Student: The target is a DUF2690 domain-containing protein from Kribbella.

Target sequence: MIRRIAALALATALIPAPAGAKVAVTQACSEAVPAVRTVPLTANRTGEVWGRIELRRDTCHQYWAYLKLNSPIITGGTRATAVLAYWEEGLQQPGLTCNSPGGNGYITRNQTSCRTPKLPWTFVDGFMATGHYDVQLEGGSAWYAVAKGQTKKAPGRI

Starting binder: MPEEYEIIRFKIKKEGDKKYLVSRLRSDKGHKIDAAFELKKNGKLKLIMVLLFLGHPPKFVIIELEKEQLKNIKKKVLKKYKELQ

Structure prediction before any mutation:
Amino acid sequence: MIRRIAALALATALIPAPAGAKVAVTQACSEAVPAVRTVPLTANRTGEVWGRIELRRDTCHQYWAYLKLNSPIITGGTRATAVLAYWEEGLQQPGLTCNSPGGNGYITRNQTSCRTPKLPWTFVDGFMATGHYDVQLEGGSAWYAVAKGQTKKAPGRI
Amino acid sequence: MPEEYEIIRFKIKKEGDKKYLVSRLRSDKGHKIDAAFELKKNGKLKLIMVLLFLGHPPKFVIIELEKEQLKNIKKKVLKKYKELQ
């Protein structure tokens, strides 16, 4: 009996692709160089530069935020992430982070970089990349930003 | 049977001297796409891209539509543009 047939078919209850449509090859979407904007990730207390935050795009007009640390995280209770902030019709949207679905996760131990999911420009008025490096105090559960950075807002471009 | 699309969101984006018509369309079968065109000075549309959305949140693929569907979408987009002028 194939009573469990529902597992894959129902779990993937996606509508069929449009008739005769073909998926475009994604490798036609190459990263544009240089990044749209770049700013330092700067320690709050000292002003020391710990990394860089980039607003990036590709040739298919998709945007994402990227954070690169100068050194890997080696300490527990520390993490870093980037945020792609964006606006539609003048209203800031929730944003996408390295730890959002489609991103590659927080920067944690033995890692140096992360990226957010890509967002198409189609209805976006502006993009901004931010980043923060957070610590969790011993015995506590809250995370506190100890370094940060923020690009200026950039318009979505073709 | 080819899908029938309706425009549910429309935006004119200007970048320098270039004008882009960006539409979000929904098909009678539940597809949601964004279609972006450059409006040329001669009044014709040049396709920039079509994005097919795959559920929530912003997950998508870039697709090529059948020529007849693209032609029909271009007609709807130009009609919408003219209505807003």
């Amino acid at each position: 009996m194939i009573r469990r047939i529902a597992a894959l078919a129902l779990a993937t209850a996606l509508i069929p692709a449009p008739a005769g449509a073909k998926v475009a090859v994604t490798q036609a979407c190459s990263e544009a160089v240089p990044a749209v904007r770049t700013v330092p990730l700067t320690a709050n207390r000292t002003g020391e530069v710990w990394g860089r935050i980039e607003l990036r795009r590709d040739t298919c007009h998709q945007y994402w935020a990227y954070l690169k640390l100068n050194s890997p995280i080696i300490t527990g209770g520390t993490r870093a992430t980037a945020v792609l902030a964006y606006w539609e019709e003048g209203l800031q949207q929730p944003g996408l982070t390295c730890n959002s679905p489609g991103g590659n996760g927080y920067i944690t131990r033995n890692q140096t970089s992360c990226r957010t999911p890509k967002l198409p420009w189609t209805f976006v008025d502006g993009f901004m990349a931010t980043g923060h490096y957070d610590v969790q105090l011993e015995g506590g559960s809250a995370w506190y930003a100890v370094a940060k950075g923020q690009t200026k807002k950039a318009p979505g471009r073709i | 049977m080819p899908e029938e699309y309706e425009i549910i969101r429309f935006k004119i984006k200007k970048e320098g001297d270039k004008k882009y018509l960006v539409s979000r369309l929904r098909s009678d079968k539940g597809h949601k796409i964004d279609a972006a065109f450059e409006l040329k000075k001669n009044g014709k549309l040049k396709l920039i891209m079509v994005l097919l959305f795959l559920g929530h949140p912003p997950k998508f693929v870039i697709i090529e539509l059948e020529k007849e569907q693209l032609k029909n979408i271009k007609k709807k987009v130009l009609k919408k543009y003219k209505e807003l002028q």

Tutor: Every structure and binding effect discussed here is a computational prediction, not a measurement.

Student: The first candidate is M49Y, in the binder's fourth strand. M49 rests against the target's C60. What happens?

Tutor: Predicted binding is about the same. Tyrosine touches the target's H61 and T122 instead, apparently an even trade, so the starting binder remains the working design.

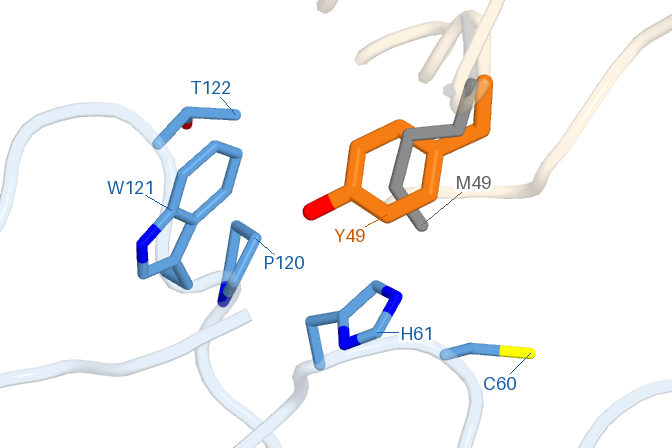
M49Y near the target's C60, H61 and T122, with the old side chain gray, the new one orange and target residues blue. Dashes in these pictures mark polar contacts in a single prediction; the text goes by what most predictions agree on, which may be fewer bonds.

Student: What about R24L, in strand two, where arginine lies against the target's F123?

Tutor: Computed binding hardly moves. Leucine also touches F123, perhaps replacing the nonpolar part of arginine's side chain. R24 stays.

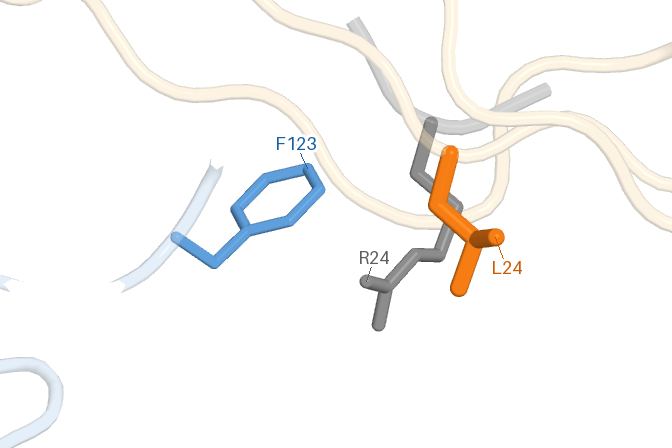
R24L beside the target's F123.

Student: K11, in strand one, touches the target's F123 and forms a salt bridge with its D125. How does K11F fare?

Tutor: It is predicted to bind worse. The ring meets the target's F123 and E89, but the salt bridge is gone. Lysine probably suits this acidic neighborhood better.

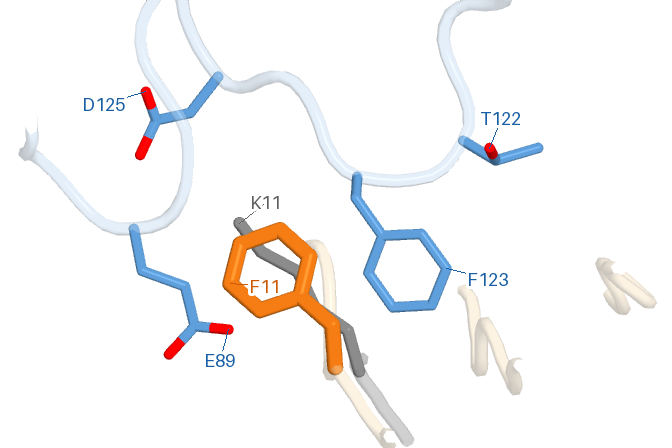
K11F with the target's E89, F123 and D125.

Student: V22, in strand two, sits against the target's W121, T122 and F123. And V22F?

Tutor: Predicted binding is stronger, and this becomes the working design. Phenylalanine touches the same three residues, probably covering this aromatic patch more fully. The binder's K13 also shifts its hydrogen bonding from the backbone of the target's W121 and V124 to that of G156.

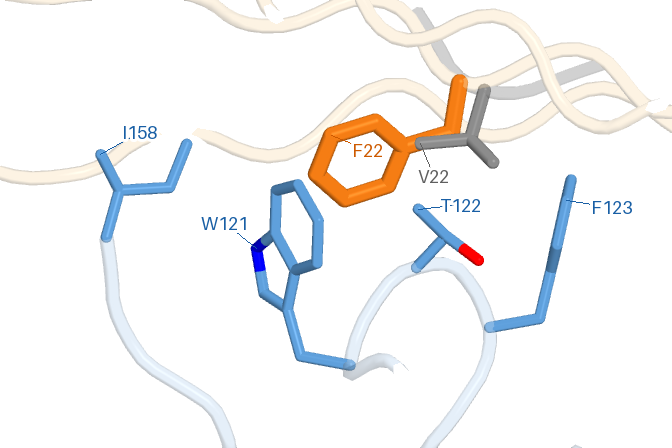
V22F against the target's W121, T122 and F123.

Student: What does P58Y do? That loop proline contacts the target's L96 and L119.

Tutor: Computed binding goes down. Tyrosine keeps L96 and reaches the target's P101 and P117, but leaves L119. The loop may depend on proline's rigidity.

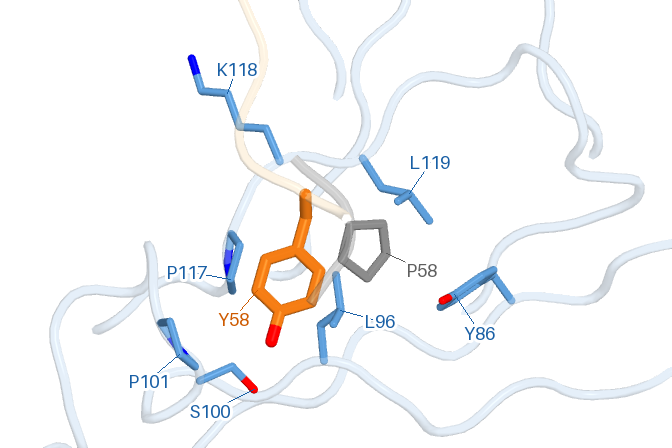
P58Y among the target's L96, P101, P117 and L119.

Student: E3, in a loop, touches the target's P18 and A19 and hydrogen-bonds to A19's backbone. Does E3D matter?

Tutor: Predicted binding is essentially unchanged. The shorter aspartate gives up the packing but preserves the hydrogen bond, which may suffice. E3 stays.

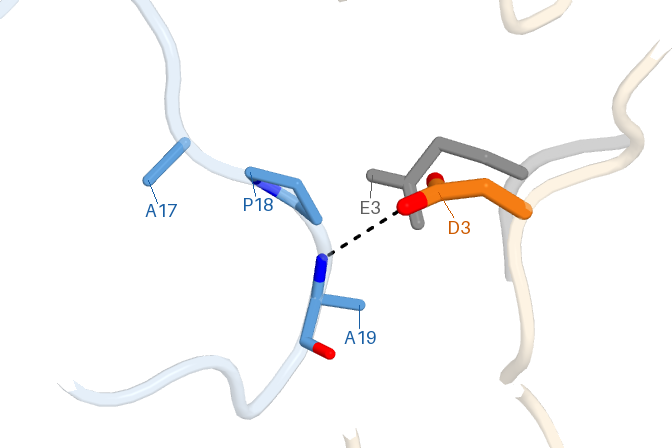
E3D near the target's P18 and A19.

Student: How does R24L do with F22 in place? R24 still leans on the target's F123.

Tutor: Here it is predicted to diminish binding. Leucine retains that contact, but the binder's R9 loses its salt bridge to the target's E89, and its E15 loses a hydrogen bond to the target's I158. The cause is uncertain, but a change's effect can evidently depend on its neighbors.

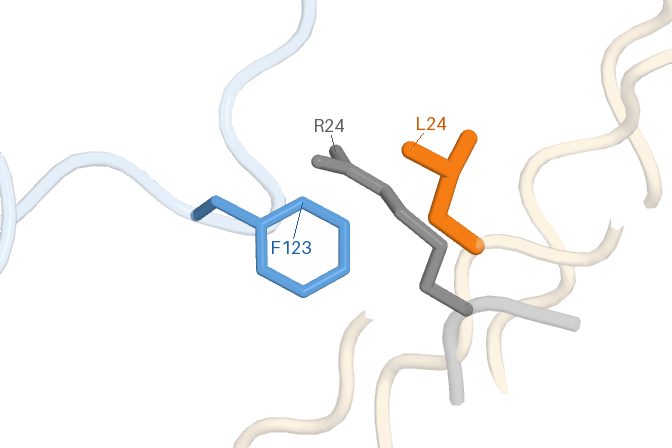
R24L next to the target's F123.

Student: And R24E, at that same contact with F123?

Tutor: Predicted binding is far weaker. Glutamate still touches F123, so charge is the likelier problem: the target's acidic E88 and E89 lie in this region.

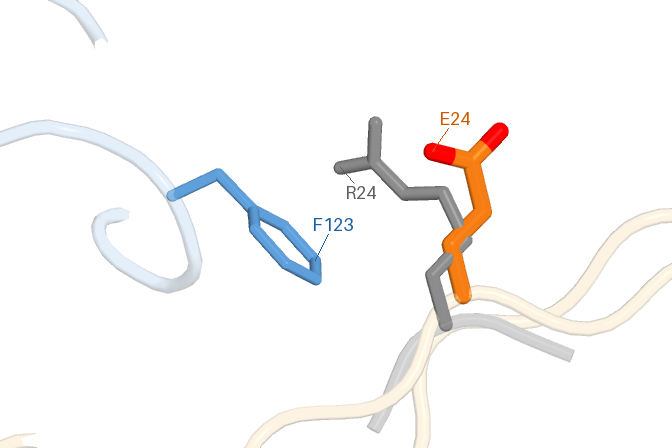
R24E alongside the target's F123.

Student: D34, in strand three, hydrogen-bonds to the target's T122 and touches its F123. What comes of D34W?

Tutor: This candidate is predicted to bind worse. Tryptophan contacts the target's P120 and F123 but loses the hydrogen bond, which added bulk seemingly cannot replace.

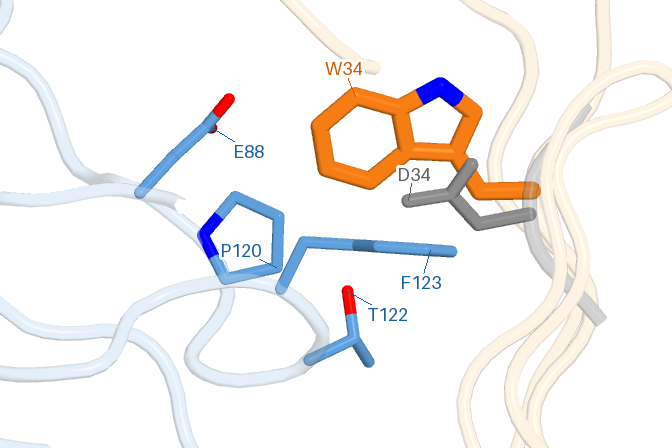
D34W with the target's P120, T122 and F123.

Student: E15, in strand one, hydrogen-bonds to the backbone of the target's I158. What about E15H?

Tutor: Computed binding drops. Histidine lies against the target's R157 without making that bond, and the binder's K13 lets go of the target's G156.

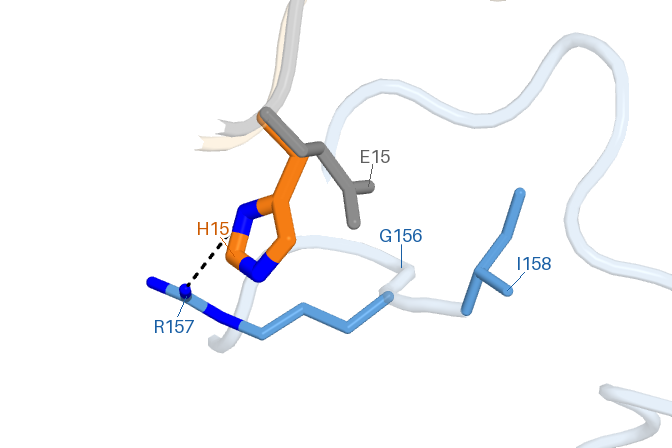
E15H near the target's G156, R157 and I158.

Student: And E15F, replacing the same hydrogen-bonding glutamate?

Tutor: Predicted binding is weaker again. Phenylalanine touches the target's G156 and R157, but the same two bonds disappear. Both results suggest that an acid suits this spot beside an arginine better than a ring.

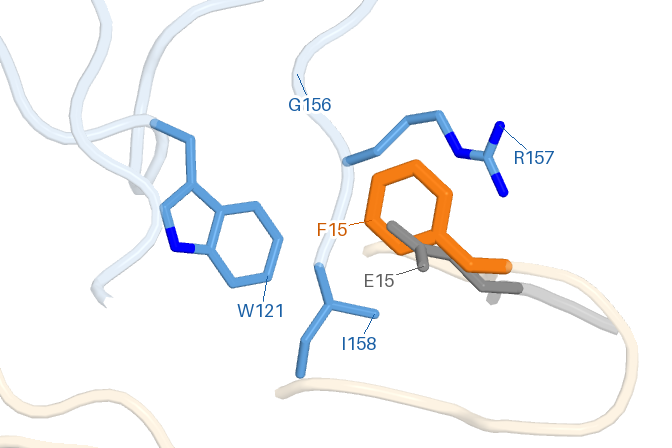
E15F by the target's G156, R157 and I158.

Student: F60, in strand five, covers the target's L119 and P120. How does F60I compare?

Tutor: It is predicted to diminish binding. Isoleucine holds on to P120 alone, probably lacking the reach to span both nonpolar residues.

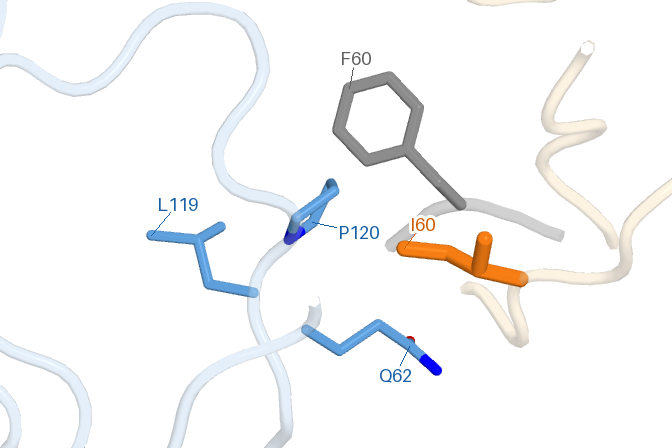
F60I with the target's Q62, L119 and P120.

Student: S23, in strand two, only grazes the target's F123. What is the effect of S23E?

Tutor: Computed binding goes down sharply. Glutamate makes just as little contact, and although the binder's E15 loses its hydrogen bond, the contacts hardly explain so large a fall. Strand side chains alternate sides, so this one may point into the binder's own fold and disturb it.

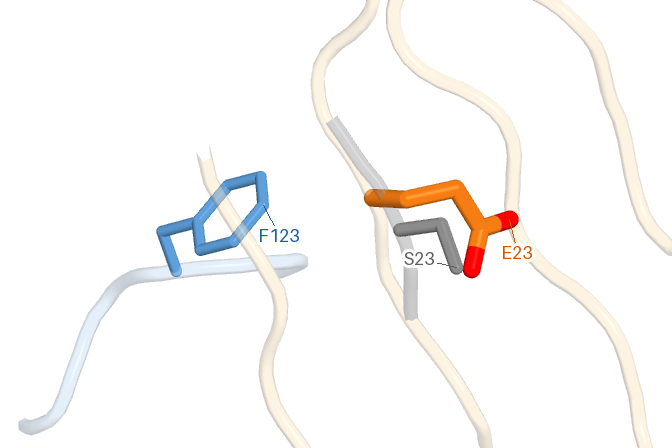
S23E near the target's F123.

Student: L51, in strand four, touches the target's P120. What about L51F?

Tutor: This change is predicted to boost binding, and it joins V22F in the working design. The ring keeps P120 and adds the target's Q62, W121 and T122, likely filling space that leucine leaves open. Meanwhile, the binder's P58 eases away from the target's L96 and L119.

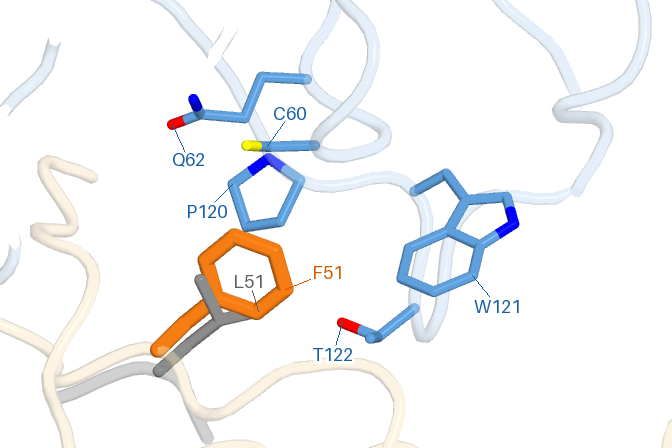
L51F against the target's Q62, P120, W121 and T122.

Student: So loop residue P58 now only brushes the target's Y86, L96 and L119. How does P58L fare?

Tutor: It is predicted to bind much worse. Leucine reaches L96, but the binder's F51 loses the target's Q62, and its E15 loses the target's I158. Together with P58Y, this suggests that proline matters mainly for the loop's shape.

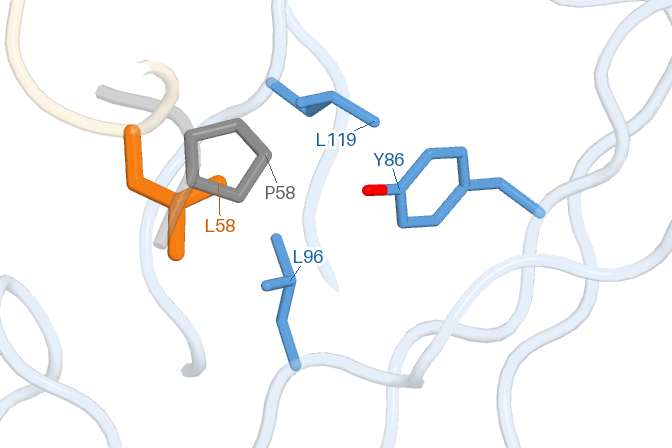
P58L among the target's Y86, L96 and L119.

Student: R9, in strand one, forms salt bridges with the target's E88 and E89 and touches its F123. What does R9E do?

Tutor: Computed binding stays roughly level, so the working design keeps R9. Glutamate retains the F123 contact but neither bridge. Those bridges may contribute little, or new contacts elsewhere, such as the binder's E64 with the target's K22, may compensate. Why an acid is tolerated here but not at binder position 24 is unclear.

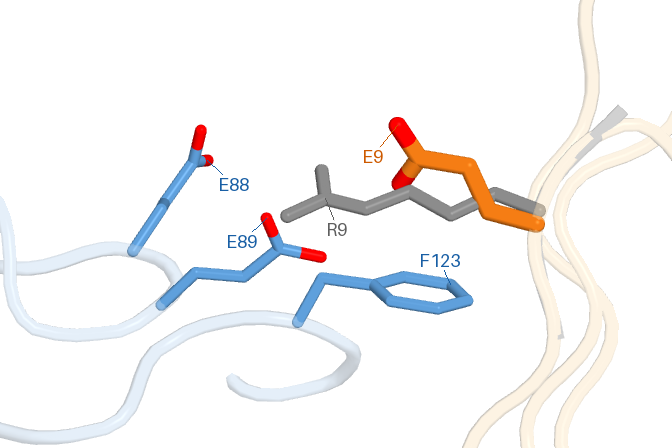
R9E with the target's E88, E89 and F123.

Student: Y5, also in strand one, makes only glancing contact with the target's P18. And Y5K?

Tutor: Predicted binding is much weaker, and the candidate cannot be placed reliably on the target, so its contacts are unknown. Tyrosine might support the binder's fold, but that is conjecture.

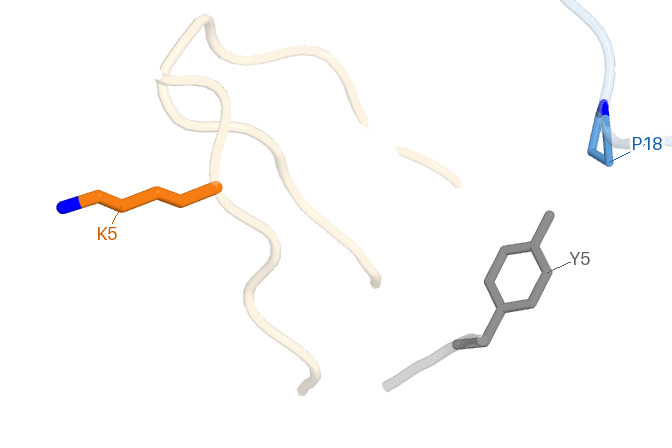
Y5K laid onto the working design's pose, near the target's P18.

Student: Which design comes out best overall?

Tutor: V22F/L51F, which is predicted to bind better than the start and has a confidently modelled interface.

Final binder: MPEEYEIIRFKIKKEGDKKYLFSRLRSDKGHKIDAAFELKKNGKLKLIMVFLFLGHPPKFVIIELEKEQLKNIKKKVLKKYKELQ

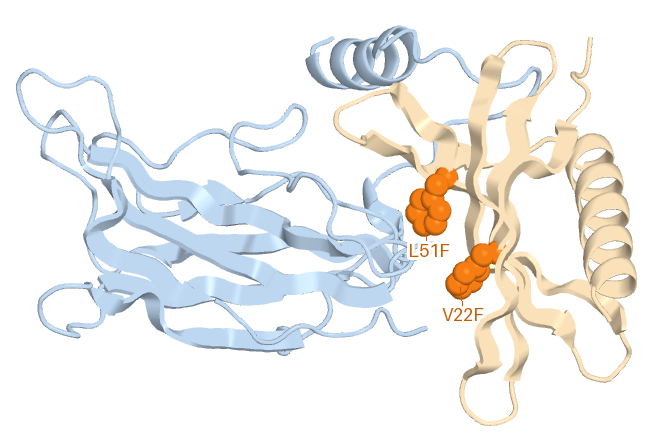
The final complex, with the target pale blue, the binder pale orange and the side chains that differ from the start as orange spheres.

Student: What does this target want from a binder?

Tutor: The predictions favor aromatic cover over the target's loop from L119 to F123, supplied by phenylalanines at binder positions 22, 51 and 60. Around it they favor polar partners: the binder's K11 for the target's D125, D34 for T122, and E15 for the backbone of I158. The binder's I62 and E64 also pair with the backbone of the target's A24 and K22, and its H31 and L52 meet the target around P18, though no candidate tests these positions.

Within the binder, the predictions favor keeping R24 and P58, as well as Y5 and S23 despite their scant contact. Positions 3, 9 and 49 tolerate the changes tried. The things to avoid are rings that displace hydrogen bonds or salt bridges at 11, 15 and 34, a smaller side chain at 60, glutamate at 23 or 24, and lysine at 5.